# Interface edits in a nanobody against a J domain-containing protein

The starting design is a 125-residue nanobody (VHH) modelled against a largely helical surface of a J domain-containing protein from a Deltaproteobacteria bacterium. All structures and binding effects described here are computed, and only experiments could confirm them.

Target sequence: MWCLQGDSSSPAGRDEVKERPNFGEIDAARKLLGLGEEATLEEIKGSYRRLSRKYHPDLCHEEKKACEEMMRKINWAYETLISYVRNYRFSFREEDVRRSDPEEPLRRFYRDWMWGKEAK

Starting nanobody: QVQLVESGGGVVQPGRSLRLSCAASGSLSGVFSMGWYRQAPGKQRELVASILIGNNDTNYADSVKGRFTISRDNSKNTMYLQMNSLKPEDTAVYYCYAEKVIGIGLTPENLEYYWGQGTQVTVSS

Predicted starting complex, target first:
């Protein structure tokens, strides 16, 4: 038994595959959101919320059409980055998980400190 | 550095159709939006249609909604404008454009626009 729905709807047809964002699109999107070359998902979401408040039609003090165009660009940029994140293949191997952990340098420090103390 | 070449303009009778093409070449990295503006004699240039690269989100001027369709052929770096049910009011020079981000942040100095040379569309009986 496989997943809950939709299994019989595709066996014969070739559906058009949605394009995945390429580097150029991702790079443009992160620049539009004011992000550097690395960001956490929370930083991406944070930038989106901040820009959305700034250009939201109800809050925007600029010309309404200009704010609407800025929102279209912001939404495009966010959707592009989220698509990249959703299709990213995370490794669950120990060494890769440890390397990505912001606490790992601190844990190495405690290990080294304890090890050197024993060696005295 | 971005080059845009329009084609497909001409003279047609009201109610007929035309399809404009815009072939893009050069340094396309950072191009995130493309579209069409038009300018009739003595009038300001106005946005006709735009498309965001990647998700193909489209936007149209109210005067062309339901009659014009913008699309892309990803394999050819070519954008199209299908113009159906043409009216004399659609007579103008049509320019394709590309919008490129060149810096961090959504501000005017970080956005560059590139324009084609234009193609004439004339709708008259």
């Amino acid at each position: 038994m496989w997943c809950l729905q939709g299994d019989s709807s595709s066996p014969a047809g070739r559906d058009e595959v949605k394009e995945r964002p390429n580097f150029g699109e991702i790079d443009a999107a992160r620049k539009l959101l004011g992000l550097g070359e690395e960001a956490t998902l929370e930083e991406i979401k944070g930038s989106y919320r901040r820009l959305s408040r700034k250009y939201h039609p109800d809050l925007c003090h600029e010309e309404k059409k200009a704010c609407e165009e800025m929102m279209r660009k912001i939404n495009w940029a966010y959707e592009t980055l989220i698509s990249y994140v959703r299709n990213y293949r995370f490794s669950f191997r120990e060494e890769d998980v440890r390397r990505s952990d912001p606490e790992e340098p601190l844990r190495r420090f405690y290990r080294d400190w304890m090890w050197g103390k024993e060696a005295k | 550095q971005v080059q845009l070449v329009e084609s497909g303009g001409g003279v047609v009778q009201p109610g007929r159709s035309l399809r404009l093409s815009c072939a893009a070449s050069g340094s396309l990295s950072g191009v995130f939006s493309m579209g069409w503006y038009r300018q009739a004699p003595g009038k300001q240039r106005e946005l006709v249609a735009s498309i965001l690269i990647g998700n193909n989100d489209t936007n149209y001027a109210d005067s062309v909604k339901g009659r014009f369709t913008i699309s892309r052929d990803n394999s050819k770096n070519t954008m199209y404008l299908q113009m159906n049910s043409l009216k004399p009011e659609d007579t103008a020079v049509y320019y394709c454009y590309a919008e490129k981000v060149i810096g961090i942040g959504l501000t005017p100095e970080n956005l560059e626009y590139y324009w084609g040379q234009g193609t004439q569309v004339t709708v008259s009986s």

Numbering runs sequentially along each chain rather than following an antibody scheme. In CDR1, Phe32 rests against target Leu32, Lys73 and Trp76. In CDR2, Leu52 lies across target Arg72 and Trp76, while Ser50, Asp57 and Asn59 gather around that arginine, and Ile53 and Asn55 meet the tryptophan. CDR3 pairs Glu99 with target Lys73 and sets Val101, Ile104, Gly105 and Leu106 against a patch that includes target Lys31, Leu32, Gly34, Met70 and Ile74.

## Val101→His and Gly105→Trp

Predicted binding is far weaker with Val101→His and Gly105→Trp than with the starting design, which remains the current lead. Val101 normally nestles against target Ala28, Lys31 and Leu32, and Gly105 shares a backbone hydrogen bond with that lysine. The candidate cannot be placed reliably. Bulky rings may crowd this close approach, though neither edit is tested alone.

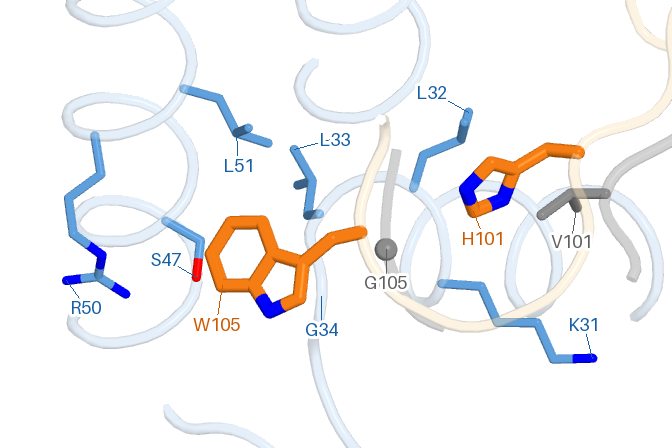
Val101→His and Gly105→Trp near target Lys31, Leu32 and Gly34, with old side chains in gray, new ones in orange and target residues in blue. These views use one predicted model apiece and draw its polar contacts as dashes; some don't hold up in repeat predictions, and the text doesn't count them.

## Gly30→Asp and Phe32→Tyr

Together, Gly30→Asp and Phe32→Tyr are predicted to be harmless, but bring no gain and are not kept. Gly30 only grazes target Gly24 and Ala28, and aspartate finds no lasting partner. Tyrosine preserves the contacts with target Leu32, Lys73 and Trp76, suggesting that either aromatic ring can serve.

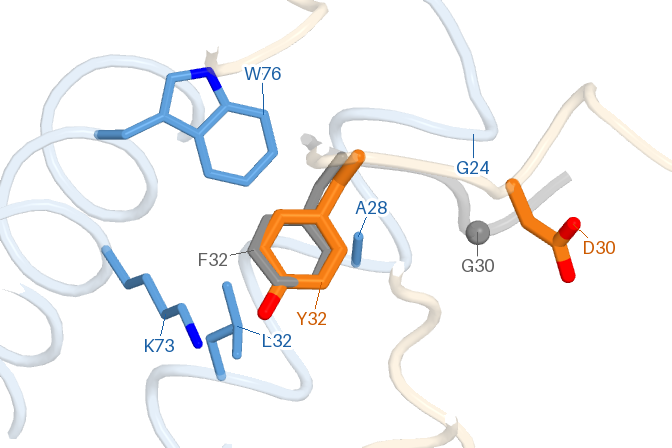
Gly30→Asp and Phe32→Tyr beside target Gly24, Ala28, Leu32, Lys73 and Trp76.

## Gly54→Thr and Asn59→Tyr

Combining Gly54→Thr with Asn59→Tyr gives a predicted loss. Threonine turns a faint contact with target Glu25 into a hydrogen bond. Tyrosine, however, gives up the asparagine's hydrogen bond to target Glu69 and its close fit against Arg72, merely brushing that arginine and target Lys65. These losses may outweigh the new bond, or the loop may need glycine's flexibility.

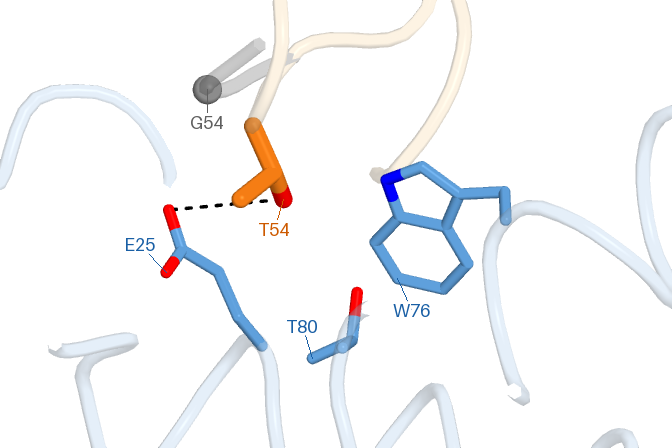
Gly54→Thr near target Glu25, Trp76 and Thr80, with the old binder superimposed on the new pose.

## Ile53→Leu and Tyr113→Phe

The candidate carrying Ile53→Leu and Tyr113→Phe is computed to be neutral. Binder position 53 loses its backbone hydrogen bond to target Trp76 and only skims target Trp2, while position 113 loses a marginal contact with target Lys73. Binder Ser50 gains a hydrogen bond to target Glu69, which may compensate.

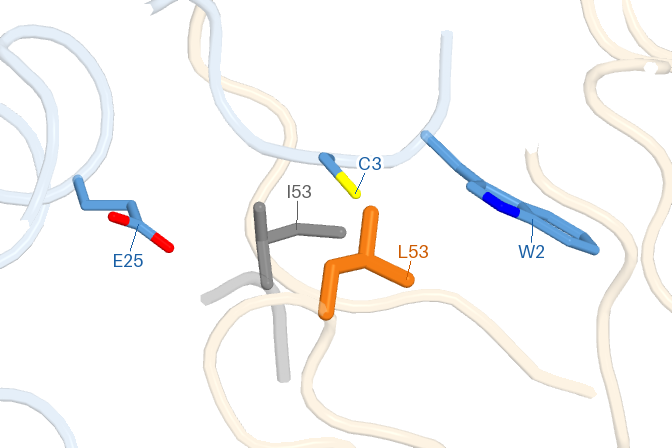
Ile53→Leu with target Trp2, Cys3 and Glu25.

## Gly103→Ser

On its own, Gly103→Ser is predicted to be harmful. Either residue makes only glancing contact with target Lys31, and binder Ile104 actually gains contact with that lysine, so the contacts do not explain the result. Glycine may permit a CDR3 backbone shape that serine adopts less readily.

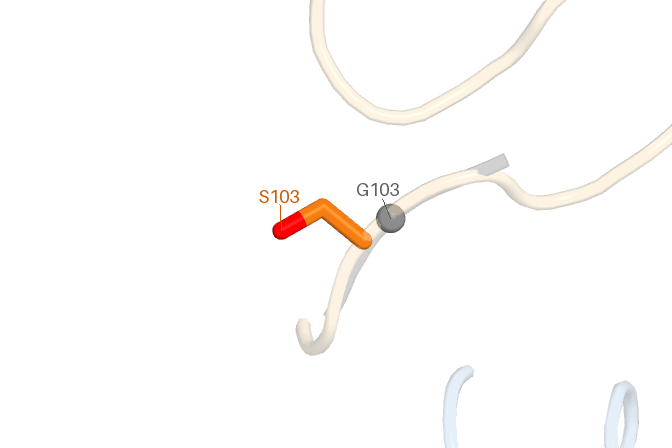
Gly103→Ser, with no target residue near enough to be shown.

## Ser50→His and Asp57→Ser

Predicted binding is essentially unchanged by Ser50→His and Asp57→Ser. Target Arg72 loses both a hydrogen bond from binder Ser50 and a salt bridge from binder Asp57. The histidine bonds to target Glu69 instead, and the new serine has no stable partner. The salt bridge thus appears dispensable, at least in this combination.

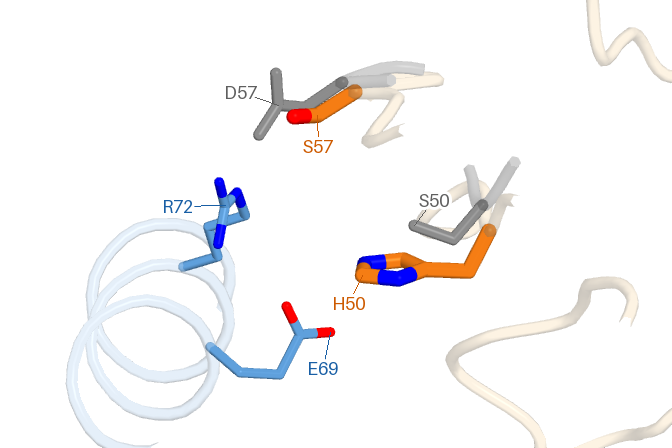
Ser50→His and Asp57→Ser beside target Glu69 and Arg72.

## Phe32→Tyr and Ile104→Glu

Pairing Phe32→Tyr with Ile104→Glu is computed to be unfavorable. Tyrosine again retains the contacts with target Leu32, Lys73 and Trp76. Glutamate stays against target Gly34, as isoleucine does, and adds a salt bridge to target Arg30. Because tyrosine is tolerated in an earlier pair, glutamate is the likelier cause, perhaps because its charge is costly to draw out of water.

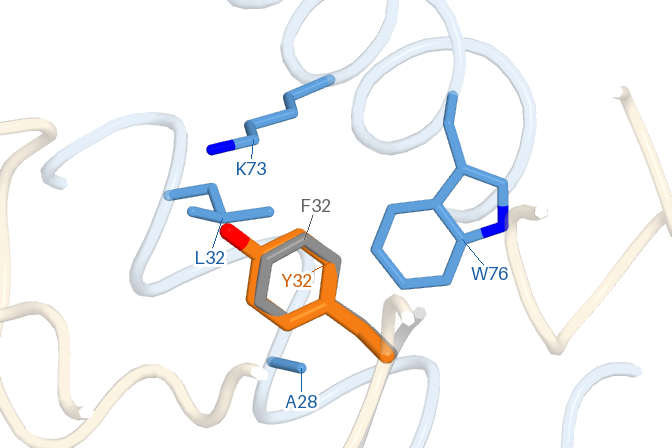
Phe32→Tyr among target Ala28, Leu32, Lys73 and Trp76.

## Gly30→Lys and Asp57→Asn

Gly30→Lys with Asp57→Asn yields neither a predicted gain nor a loss. Where glycine hardly reaches the target, lysine forms a salt bridge with target Asp27 but also approaches the like charge of target Lys31, so the effects may cancel. Asparagine replaces the salt bridge to target Arg72 with hydrogen bonding, again suggesting that binder position 57 needs no charge.

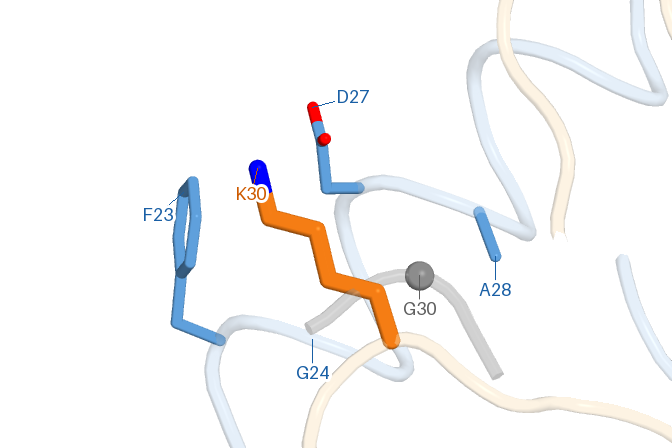
Gly30→Lys near target Phe23, Gly24, Asp27 and Ala28.

## Ile53→Leu

Taken alone, Ile53→Leu is predicted to be harmless, without improving on the current lead. The backbone hydrogen bond to target Trp76 disappears, and leucine makes no persistent contact in its place. Apparently neither of these hydrophobic residues contributes much here.

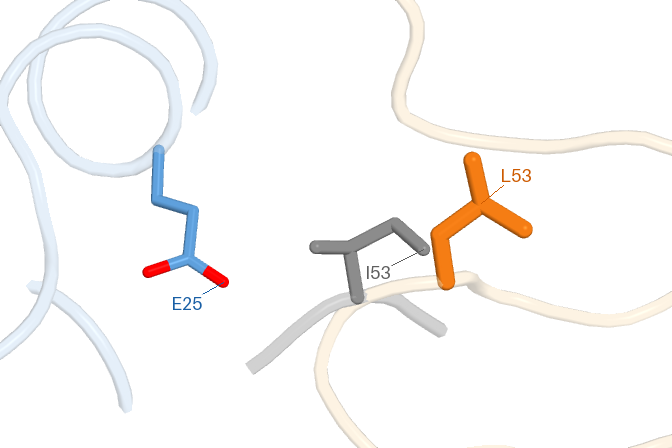
Ile53→Leu beside target Glu25.

## Ile104→Glu and Asn110→Ser

With Ile104→Glu and Asn110→Ser, predicted binding is weaker. Glutamate again pairs with target Arg30, this time losing the contact with target Gly34, while binder Leu106 gains one with target Leu32. Binder position 110 engages nothing consistently before or after. Both candidates containing Glu104 fare worse, which suggests that the salt bridge is a poor substitute for isoleucine's nonpolar surface.

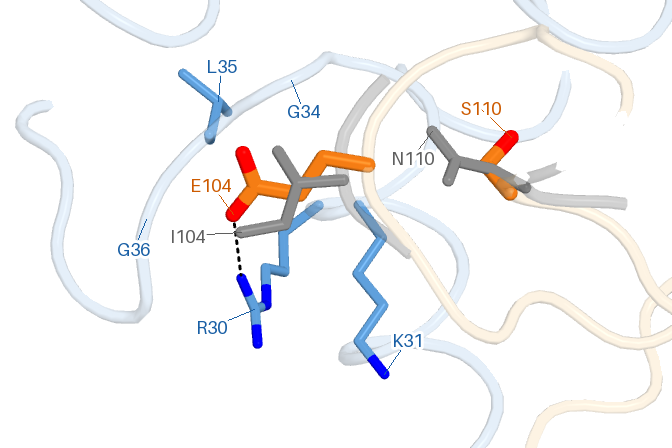
Ile104→Glu and Asn110→Ser with target Arg30, Lys31, Gly34 and Leu35.

## Gly103→Leu and Leu106→Gly

A predicted loss follows from Gly103→Leu and Leu106→Gly. Binder position 103 remains at the fringe of target Lys31. Removing the Leu106 side chain trades hydrophobic contact with target Met70 and Ile74 for a backbone hydrogen bond to target Tyr55. The nanobody shifts: its Ile104 meets target Lys31 and its Tyr113 bonds to target Lys73, but its Phe32 leaves target Leu32. Losing a hydrophobic anchor is a plausible cause, as is replacing Gly103.

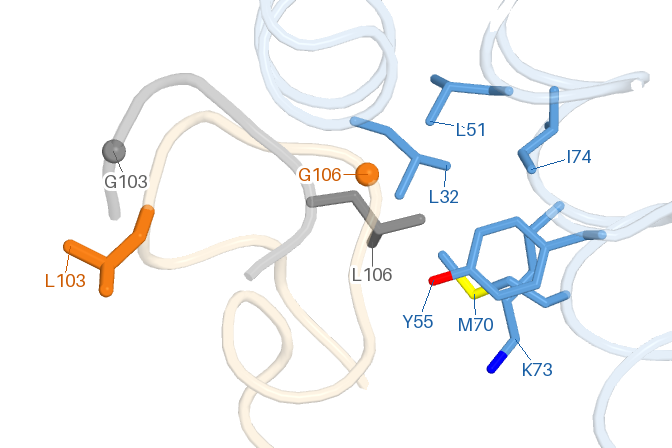
Gly103→Leu and Leu106→Gly with target Leu32, Tyr55, Met70 and Ile74.

## Leu52→Val and Leu111→Thr

Leu52→Val together with Leu111→Thr is predicted to be very harmful. In the current lead, Leu52 covers target Arg72 and Trp76, whereas Leu111 only brushes target Leu32 and Lys73. No dependable arrangement emerges for the candidate, so its contacts cannot be assessed. Valine may be too short to fill the leucine's place, although the threonine could also matter.

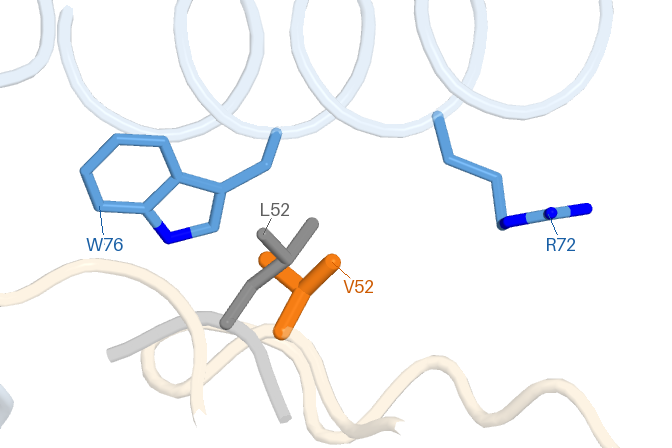
Leu52→Val beside target Arg72 and Trp76.

## Leu52→Ile

The single edit Leu52→Ile leaves predicted binding about the same. Isoleucine lies against target Arg72 and Trp76 just as leucine does. Like valine, it branches next to the backbone, so such branching seems acceptable when the side chain retains its nonpolar bulk.

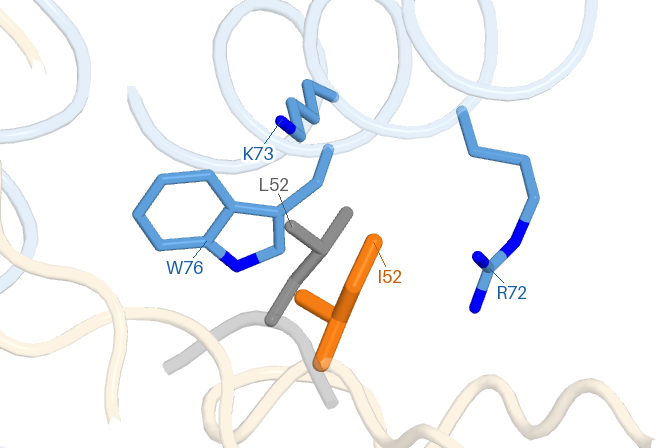
Leu52→Ile with target Arg72, Lys73 and Trp76.

## Leu52→Val and Glu99→Phe

The combination of Leu52→Val and Glu99→Phe is computed to be strongly unfavorable. It shortens the side chain facing target Arg72 and Trp76 and removes the acid that pairs with target Lys73. The resulting complex is too uncertain to interpret. Valine now features in two large predicted losses, but neither separates it from its companion edit.

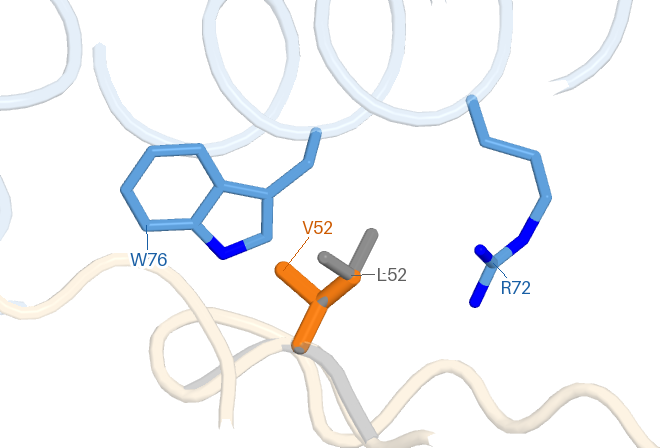
Leu52→Val near target Arg72 and Trp76, with the candidate overlaid on the earlier design's pose.

## Ile53→Ser and Asp57→Gly

Predicted binding is stronger with Ile53→Ser and Asp57→Gly, and this candidate becomes the current lead. Serine keeps the backbone hydrogen bond to target Trp76 while also settling against target Glu25 and hydrogen bonding to it. Glycine gives up the salt bridge to target Arg72, leaving a faint contact, and binder Asn55 parts from target Trp76. A small hydroxyl donor suits a carboxylate and may explain the gain, but added loop flexibility from glycine could contribute too.

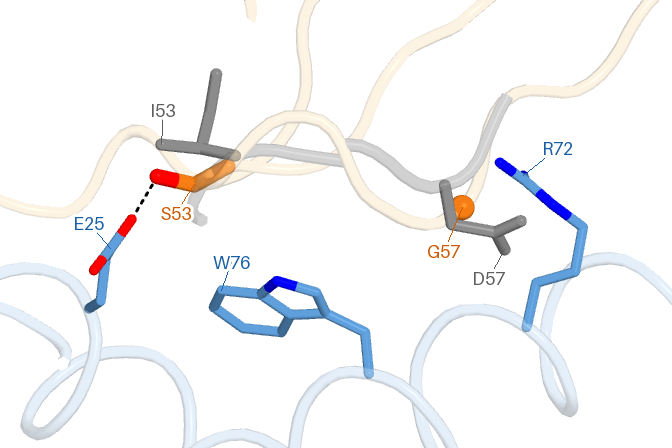
Ile53→Ser and Asp57→Gly with target Glu25, Arg72 and Trp76.

## Leu52→Phe

Added to the current lead, Leu52→Phe is predicted to be helpful and is carried forward. Phenylalanine retains leucine's contacts with target Arg72 and Trp76 and extends to target Lys73. The nanobody repositions, and its Ser50 loses the hydrogen bond to target Arg72. A broad aromatic face probably fits better against the tryptophan and the two long basic side chains.

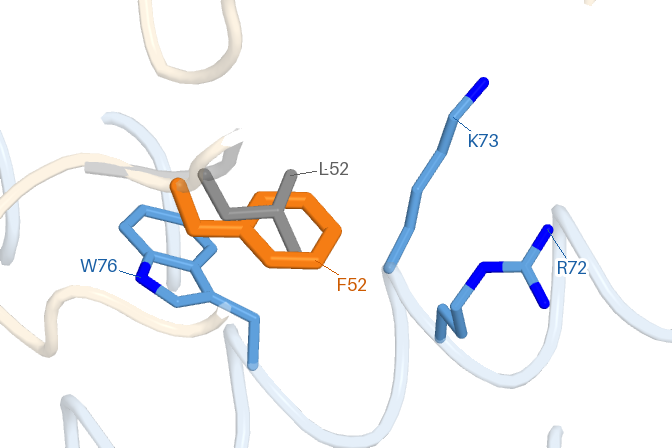
Leu52→Phe with target Arg72, Lys73 and Trp76.

## Phe52→Lys and Gly54→Thr

Phe52→Lys and Gly54→Thr produce a large predicted loss, so the current lead stands. Lysine keeps contact with target Trp76 but loses target Arg72 and Lys73, plausibly through charge repulsion. Threonine exchanges glycine's backbone hydrogen bond to target Glu25 for close packing there, and hydrogen bonds to target Trp76 and Thr80. Binder Ser53 loses its backbone bond to that tryptophan. Thr54 also appears in an earlier unfavorable pair, so both edits may share the cost.

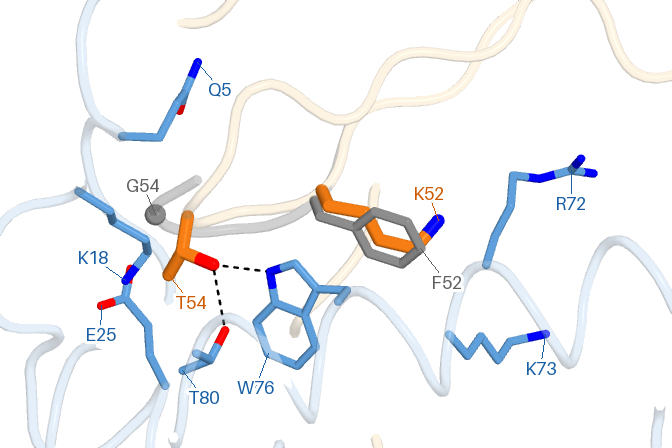
Phe52→Lys and Gly54→Thr among target Glu25, Arg72, Lys73, Trp76 and Thr80.

## The design with Leu52→Phe, Ile53→Ser and Asp57→Gly

The best design overall carries Leu52→Phe, Ile53→Ser and Asp57→Gly, all in CDR2. Its predicted binding is far stronger than that of the starting design, and its interface is modelled with moderate confidence.

Final nanobody: QVQLVESGGGVVQPGRSLRLSCAASGSLSGVFSMGWYRQAPGKQRELVASIFSGNNGTNYADSVKGRFTISRDNSKNTMYLQMNSLKPEDTAVYYCYAEKVIGIGLTPENLEYYWGQGTQVTVSS

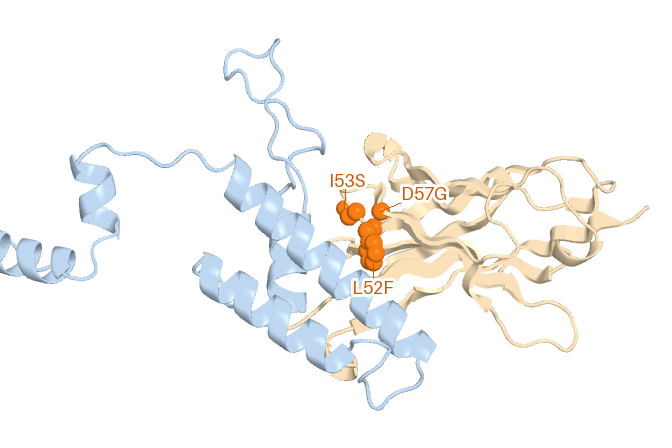
The whole final complex, with the target in pale blue, the binder in pale orange and the side chains that differ from the start as orange spheres.

## What the predictions favor

The predictions favor broad nonpolar coverage of target Arg72, Lys73 and Trp76, supplied by aromatic rings at binder positions 32 and 52. At position 52, phenylalanine does best, and leucine and isoleucine are comparable to each other. Next to it, small residues suit target Glu25, which accepts hydrogen bonds from binder Ser53 and the Gly54 backbone. Position 57 does not appear to need an acid.

The favored CDR3 keeps its original residues. Acidic Glu99 and hydrogen-bonding Tyr113 engage target Lys73. Compact Val101 and the Gly105 backbone fit against target Lys31, nonpolar Ile104 covers target Gly34, and Leu106 sits among target Tyr55, Met70 and Ile74.

The predictions argue against replacing binder Gly103. With less certainty, since these edits come only in pairs, they also disfavor valine or lysine at 52, threonine at 54, tyrosine at 59, glutamate at 104, bulky rings at 101 and 105, and the loss of Glu99, Leu106 or Leu111. A new hydrogen bond or salt bridge does not by itself ensure a predicted gain, so the safer course is to preserve the nonpolar contacts while adding polar ones.